# Recognising a strand-and-loop surface on PcrA

A surface that sets hydrocarbon beside carboxylates makes conflicting demands: a binder must shield the first from water while supplying polar partners for the second. The target here, the ATP-dependent DNA helicase PcrA from Bacillota, presents such a mixture to a nanobody. All structures and binding effects below come from computational prediction, not measurement.

Target sequence, possibly a single domain: MTTGFSGTVARPTHPKTAVSAAAKPAAGKPMLQLSAGDQVNHKTFGDGMVISVTPMGGDALIEVAFEQVGTKKLMLKTAGVHMTKK

Starting nanobody: QVQLVESGGGLVQAGGSLRLSCAASERSSGILVMGWFRQAPGKEREFVAAIRFTGKRTDYADSVKGRFTISRDNNKNTISLQMNSLKPEDTAVYYCAAKNSLDNSRSAEEYAHWGQGTQVTVSS

Modelled complex:
């Protein structure tokens, strides 16, 4: 059993479709499209490089190495409000 | 696997200039610092200069500060070392190096990737 899973064994899903993973985020505000190696700027943390992006149910956990403050793990929907892709 | 390729070495008279370049063989995700080290015959490899992935933060060995300038072209995964006012004691094999962390950029053992080196010879 996989326990680090945020509680999912099951398949929601009908969705099965990969479409949602490739689609733009919902309503009004596009979520940043980030990949490992991309450079970003965060309003608080300054310039950084994306180390990893792990999708998590409509959001993503990103690991970003910021030049001034070191590496942070951030949730993309929340952090992306304060970030731009360079 | 990241490969680093240096170029621009050669023979130059004291007081002259050279520009070294180092290119990564592919996009270098996860490389946060690139730099230059040098090794003269019979001596240990020594730190010369380093630059962070932004291109904005640099560090230099005291022996080259004011004469050498490291720079980075973010779009080409290439760093350069402009070497001015060269002296015979700058004669060495110069190595490009890269590492996946921001700390301790002067320590050669922290660098995971190394080029093959390019010879710089400064004649008096």
């Amino acid at each position: 059993m996989t326990t680090g899973f945020s509680g999912t064994v099951a398949r929601p899903t009908h969705p099965k479709t990969a479409v949602s993973a490739a689609a733009k985020p919902a309503a009004g505000k596009p979520m940043l499209q980030l990949s490992a190696g991309d450079q970003v700027n965060h309003k608080t943390f300054g310039d950084g490089m994306v180390i990893s992006v792990t999708p998590m149910g409509g959001d993503a956990l990103i690991e970003v190495a910021f030049e001034q403050v070191g590496t942070k793990k951030l949730m993309l929907k929340t952090a992306g409000v304060h970030m731009t892709k360079k | 696997q990241v490969q680093l390729v240096e170029s621009g070495g050669g023979l130059v008279q004291a007081g002259g200039s050279l520009r070294l370049s180092c290119a990564a063989s592919e996009r270098s995700s996860g490389i946060l610092v690139m730099g230059w080290f040098r090794q003269a015959p019979g001596k240990e490899r020594e730190f010369v200069a380093a630059i962070r992935f932004t291109g904005k933060r640099t560090d230099y060995a005291d022996s080259v500060k004011g004469r050498f300038t490291i720079s980075r072209d973010n779009n080409k995964n290439t760093i350069s070392l402009q070497m001015n006012s060269l002296k015979p004691e700058d004669t060495a094999v110069y190595y490009c190096a890269a590492k996946n962390s921001l700390d301790n950029s002067r320590s050669a053992e922290e660098y995971a990737h190394w080029g093959q080196g390019t010879q710089v010879t400064v004649s008096s």

Numbering is sequential in each chain and follows no antibody convention. Substitutions are all in the nanobody, and each variant is built on and compared with the template, the best design so far.

## The loops facing the target strands

Variant 1 combines p.Arg52Ser and p.Phe53Trp in CDR2. Arg52 rests against target Glu67, while Phe53 covers target Gln39, Gly48, Met49 and Glu67 and has a backbone hydrogen bond with Gln39. The pair is predicted to be deleterious. No reliable pose emerges, so lost packing at 52 and crowding at 53 are only possible explanations.

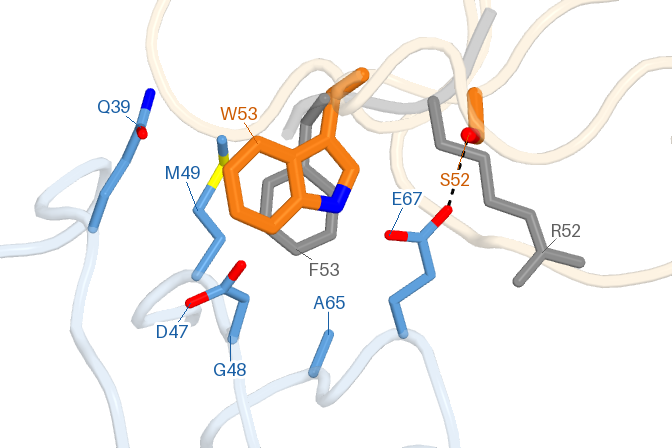
Substitutions p.Arg52Ser and p.Phe53Trp, with old side chains gray, new ones orange, and target residues including Gln39, Met49 and Glu67 blue. Throughout, dashed lines are the polar contacts of just the one model drawn; a bond that most other predictions lack is treated as absent in the text.

Variant 2 carries p.Arg27Leu and p.Leu32Asp in CDR1. Arg27 grazes target Gly37 and Asp38, and Leu32 lies on target Met49 and Ala65. It is predicted to bind much more weakly and cannot be placed with confidence. A likely cost is stripping water from a carboxylate beside nonpolar side chains, although either change could contribute.

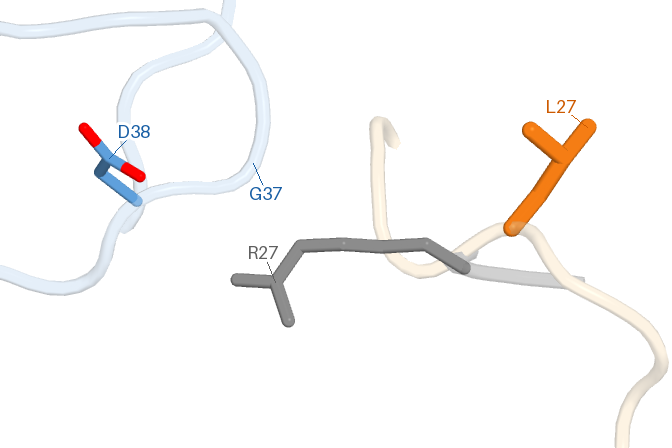
Substitution p.Arg27Leu near target Gly37 and Asp38, overlaid on the template pose.

Variant 3 introduces p.Arg57Asn and, in CDR3, p.Leu102Arg. Both original residues touch target Glu67; Arg57 also forms a salt bridge with it and hydrogen-bonds to target Gln68. The combination is predicted to be strongly deleterious. Its geometry is uncertain, but short, neutral asparagine cannot reproduce the ion pair.

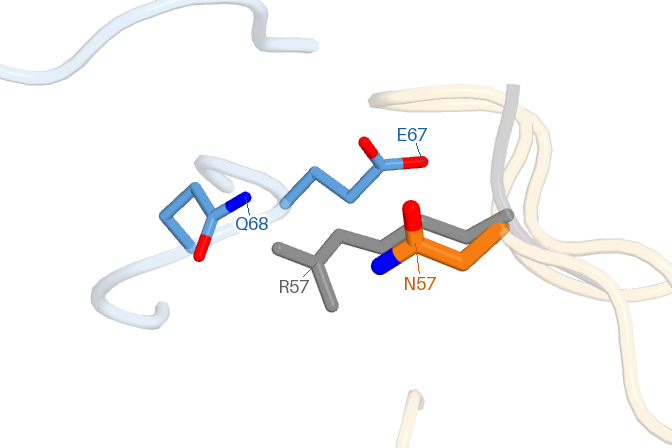
Substitution p.Arg57Asn near target Glu67 and Gln68, overlaid on the template pose.

Variant 4 pairs p.Gly30Leu with p.Arg52Tyr. Gly30, in CDR1, only brushes target Met49 and Ile51, and Arg52 leans on target Glu67. Predicted to bind much more tightly, this variant becomes the template. Leu30 now meets target Ala36 and Ile51, Leu32 also reaches Ile51, and Tyr52 stays against Glu67. Binder Thr54 and Arg57 gain backbone-mediated hydrogen bonds with Glu67, while Phe53 loses its bond to target Gln39. Broader nonpolar burial and a reseated CDR2 may both help.

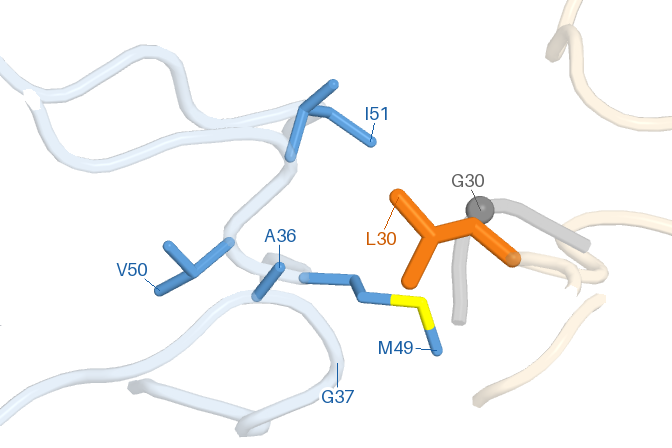
Substitution p.Gly30Leu beside target Ala36, Met49 and Ile51.

## The CDR3 edge

Variant 5 contains p.Leu102Ile and p.Ser107Arg. Leu102 now contacts target Ala65, Glu67 and Gly70, whereas Ser107 has no consistent partner. The changes are predicted to be neutral and are not retained. Ile102 keeps Glu67 and Gly70, and Arg107 makes no lasting contact, which probably explains why its charge matters little.

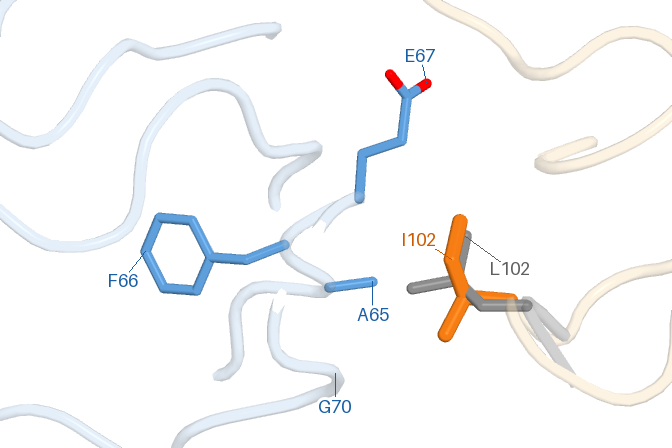
Substitution p.Leu102Ile beside target Ala65, Glu67 and Gly70.

Variant 6 repeats p.Leu102Ile at that edge and adds p.Asn104Gly, replacing a residue with no stable target contact. This too is predicted to be neutral, leaving the template unchanged. Ile102 touches target Ala65, Glu67 and Gly70 as leucine does, and Gly104 remains unengaged. The two isomers appear interchangeable here.

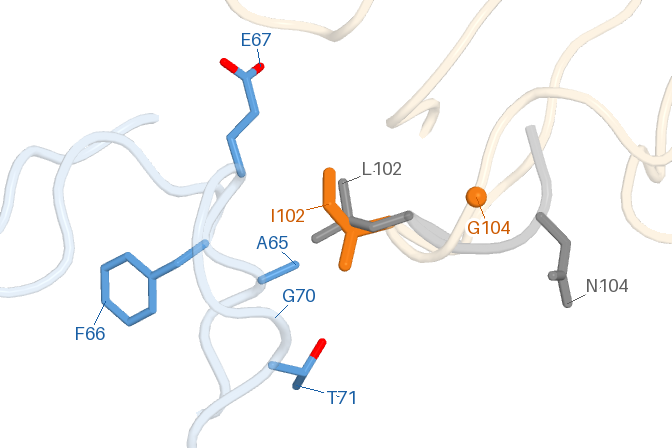
Substitutions p.Leu102Ile and p.Asn104Gly with target Ala65, Glu67 and Gly70.

## CDR2 and the target carboxylates

Variant 7 makes p.Tyr52Phe and p.Phe53Leu. Tyr52 adjoins target Glu67, and Phe53 spans target Gln39, Gly48, Met49 and Glu67. The result is predicted to bind far more weakly, with no dependable pose. Leucine may cover the strand less well than a flat ring, though the missing hydroxyl at 52 could also matter.

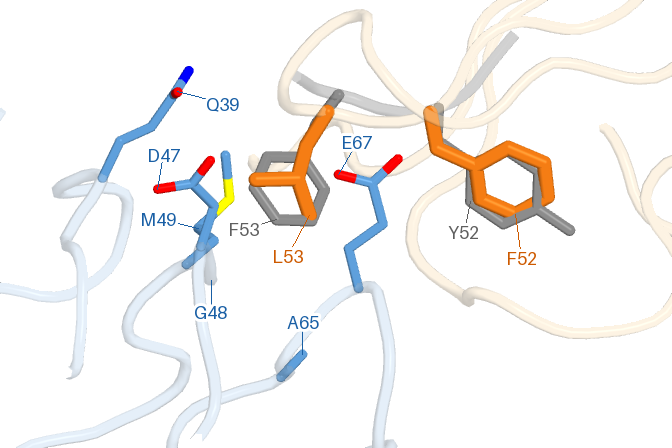
Substitutions p.Tyr52Phe and p.Phe53Leu with target Gln39, Gly48, Met49 and Glu67.

Variant 8 replaces the same rings, on the same target surface, through p.Tyr52Arg and p.Phe53Trp. These are predicted to be deleterious together. Trp53 keeps phenylalanine's neighbours, and Arg52 hydrogen-bonds to the backbone of target Glu67. However, binder Thr54 and Arg57 lose their backbone-mediated bonds with Glu67, and Arg57 engages target Gln68, suggesting a less favourable seating of CDR2.

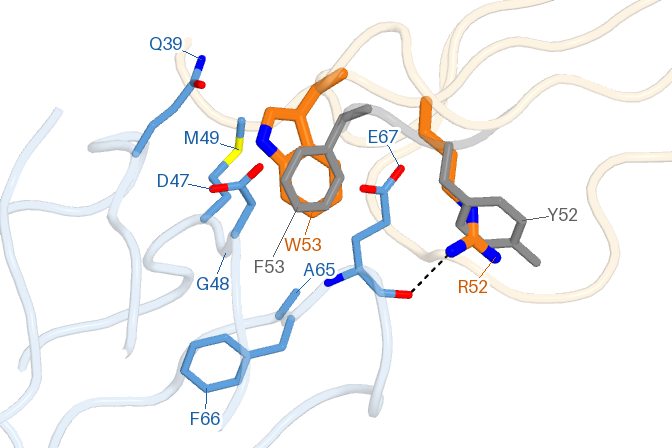
Substitutions p.Tyr52Arg and p.Phe53Trp with target Gln39, Met49 and Glu67.

Variant 9 brings p.Lys56Leu and p.Arg57His. Lys56 forms a salt bridge with target Asp47, close to the like charge of target Lys86; Arg57 lies against target Glu67 and bonds to its backbone. This nanobody is predicted to bind more weakly. Leu56 finds no steady partner and His57 keeps only the packing, so the lost polar interactions probably outweigh any relief from repulsion.

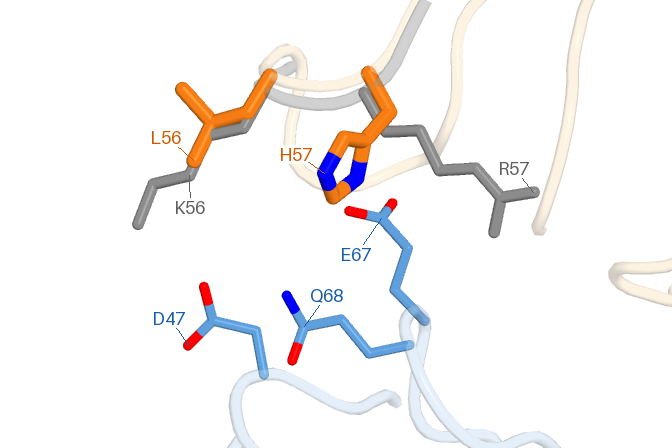
Substitutions p.Lys56Leu and p.Arg57His with target Asp47, Glu67 and Gln68.

Variant 10 joins p.Thr54Ser to p.Leu102Ile. Thr54 touches target Asp47 and Glu67 and hydrogen-bonds to the latter, while Leu102 sits on target Ala65, Glu67 and Gly70. The pair is predicted to be beneficial, and both enter the template. Ser54 preserves the hydrogen bonds and Asp47 contact, and Ile102 retains Glu67 and Gly70. Binder Phe53 gains contact with Asp47 and a backbone hydrogen bond with Glu67. Since earlier Ile102 variants are predicted to be neutral, removing threonine's methyl may let CDR2 settle closer, though that change is never tested alone.

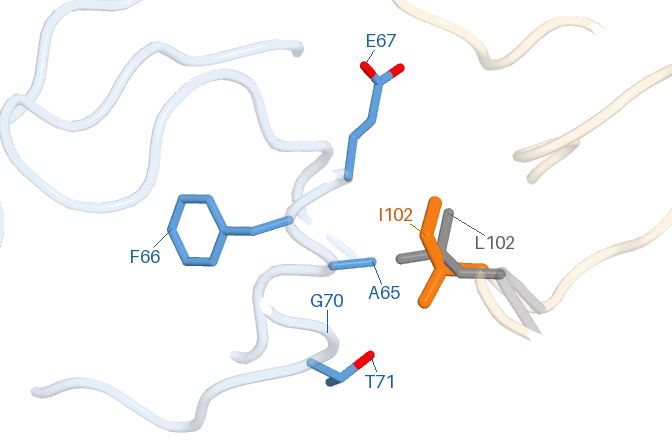
Substitution p.Leu102Ile with target Ala65, Glu67, Gly70 and Thr71.

Variant 11 applies p.Ser54Ala and p.Arg57Phe to residues that both hydrogen-bond with target Glu67. The effect is predicted to be strongly deleterious. No trustworthy pose results, but neither new side chain can donate a hydrogen bond, which plausibly leaves this acidic loop short of partners.

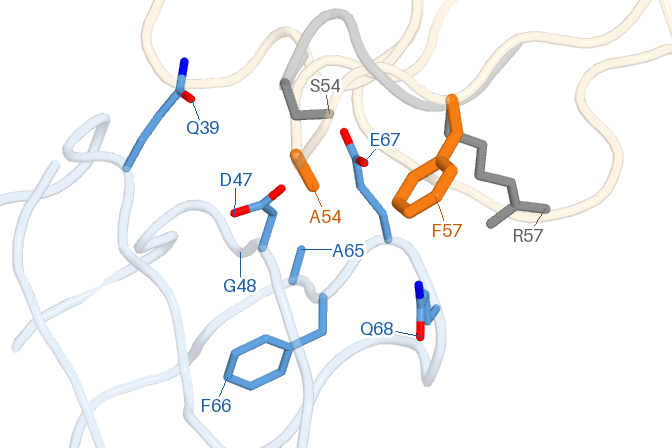
Substitutions p.Ser54Ala and p.Arg57Phe near target Asp47, Glu67 and Gln68, overlaid on the template pose.

## The nonpolar patch and its polar neighbours

Variant 12 comprises p.Leu30Ile and p.Ile102His. Leu30 covers target Ala36 and Ile51, and Ile102 abuts target Glu67 and Gly70. It is predicted to bind much more weakly. Ile30 adds target Met49, but binder Leu32 loses Ile51, and His102 exchanges Gly70 for target Ala65 and Phe66. Branching nearer the backbone may disturb CDR1 packing, or burying a polar imidazole may be costly.

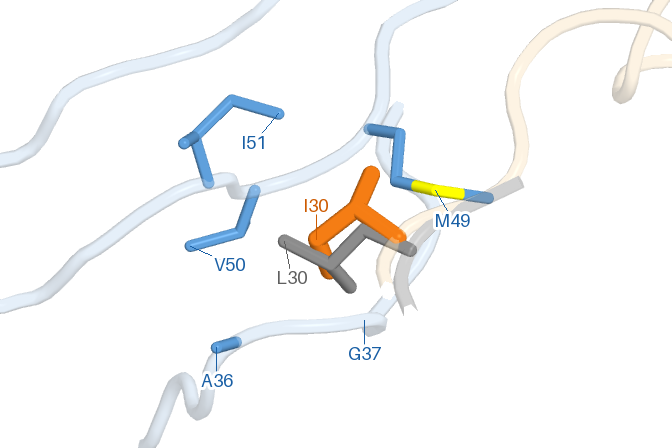
Substitution p.Leu30Ile beside target Ala36, Met49 and Ile51.

In variant 13, p.Leu30Val shortens the residue on target Ala36 and Ile51, and p.Ser54Tyr enlarges the one by target Asp47 and Glu67. Together they are predicted to be strongly deleterious, and the complex has no convincing arrangement. Valine may fall short of its patch, while tyrosine may not fit the space that serine occupies.

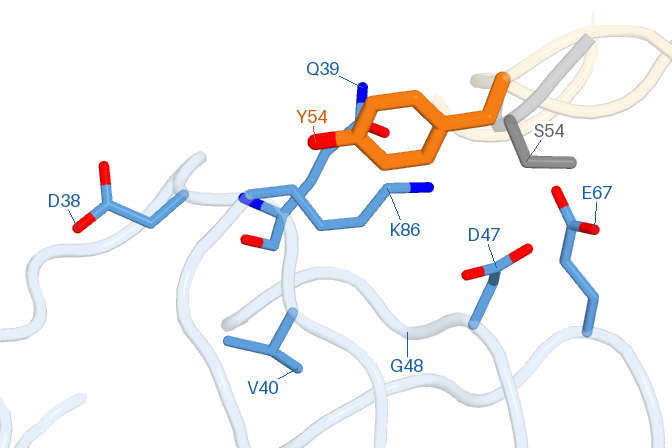
Substitution p.Ser54Tyr near target Gln39, Asp47 and Glu67, overlaid on the template pose.

Variant 14 carries p.Ile31Pro and p.Ser54Gly. Ile31 skims target Met49; Ser54 touches target Asp47 and bonds to Glu67. The variant is predicted to bind far more weakly. The pose shifts: Pro31 has no steady contact, and binder residues 54 to 57 form backbone hydrogen bonds with Glu67. Meanwhile Leu30 and Leu32 leave target Ile51, and Phe53 leaves target Gln39. The new bonds apparently cannot repay the lost packing and hydroxyl.

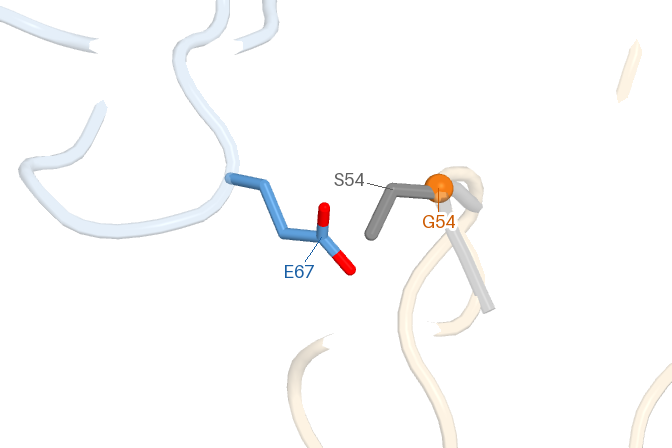
Substitution p.Ser54Gly beside target Glu67, with the template laid onto the new pose.

Variant 15 combines p.Leu32Val and p.Lys56Arg. Leu32 contacts target Met49, Ile51 and Ala65, and Lys56 pairs with target Asp47. The changes are predicted to be deleterious. Arg56 keeps the salt bridge, still near target Lys86, and binder Ile102 gains target Phe66, but Val32 scarcely reaches Met49 and Ile51. Poorer nonpolar coverage is a plausible cause, although arginine's effect is not separated.

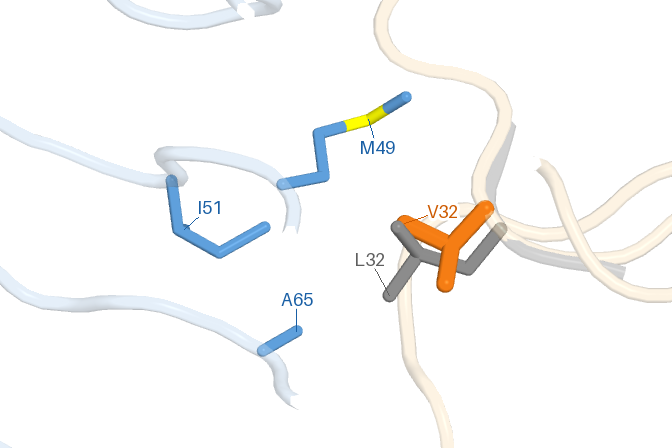
Substitution p.Leu32Val beside target Met49, Ile51 and Ala65.

Variant 16 introduces p.Phe53Leu and p.Arg57Glu. Phe53 spreads across target Gln39, Asp47, Gly48, Met49 and Glu67, and Arg57 bonds to the Glu67 backbone. This design is predicted to bind much more weakly and has no reliable placement. Losing the ring and bringing a carboxylate toward an acidic loop could each contribute.

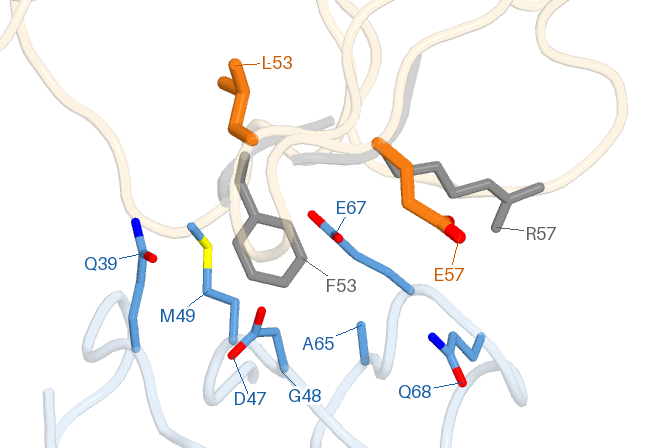
Substitutions p.Phe53Leu and p.Arg57Glu near target Gln39, Met49 and Glu67, overlaid on the template pose.

## The assembled interface

Variant 10 is the best design overall, carrying p.Gly30Leu, p.Arg52Tyr, p.Thr54Ser and p.Leu102Ile. It is predicted to bind much more tightly than the starting nanobody, with moderate confidence in the modelled interface.

Final sequence: QVQLVESGGGLVQAGGSLRLSCAASERSSLILVMGWFRQAPGKEREFVAAIYFSGKRTDYADSVKGRFTISRDNNKNTISLQMNSLKPEDTAVYYCAAKNSIDNSRSAEEYAHWGQGTQVTVSS

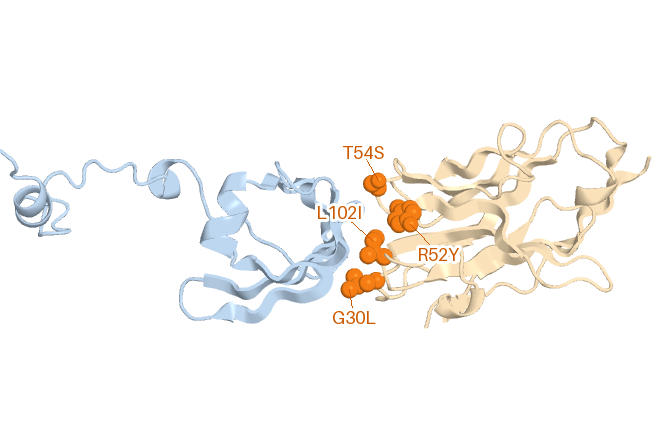
The final complex, with the target pale blue, the nanobody pale orange and side chains that differ from the start as orange spheres.

The predictions favour leucines at binder positions 30 and 32 to cover target Ala36, Met49, Ile51 and Ala65. In CDR2 they favour tyrosine at 52 against target Glu67, phenylalanine at 53 across the strands, and a small hydroxyl side chain at 54 bonding to Glu67. Lysine at 56 pairs with target Asp47, and arginine at 57 reaches the Glu67 backbone. Position 102 accepts leucine or isoleucine.

Because substitutions come in pairs, the cautions are inferences. The predictions argue against shortening or charging the CDR1 leucines, replacing Phe53, enlarging Ser54 or removing its hydroxyl, placing polar residues at 102, and taking positive charge away from the part of CDR2 that faces the target's carboxylates.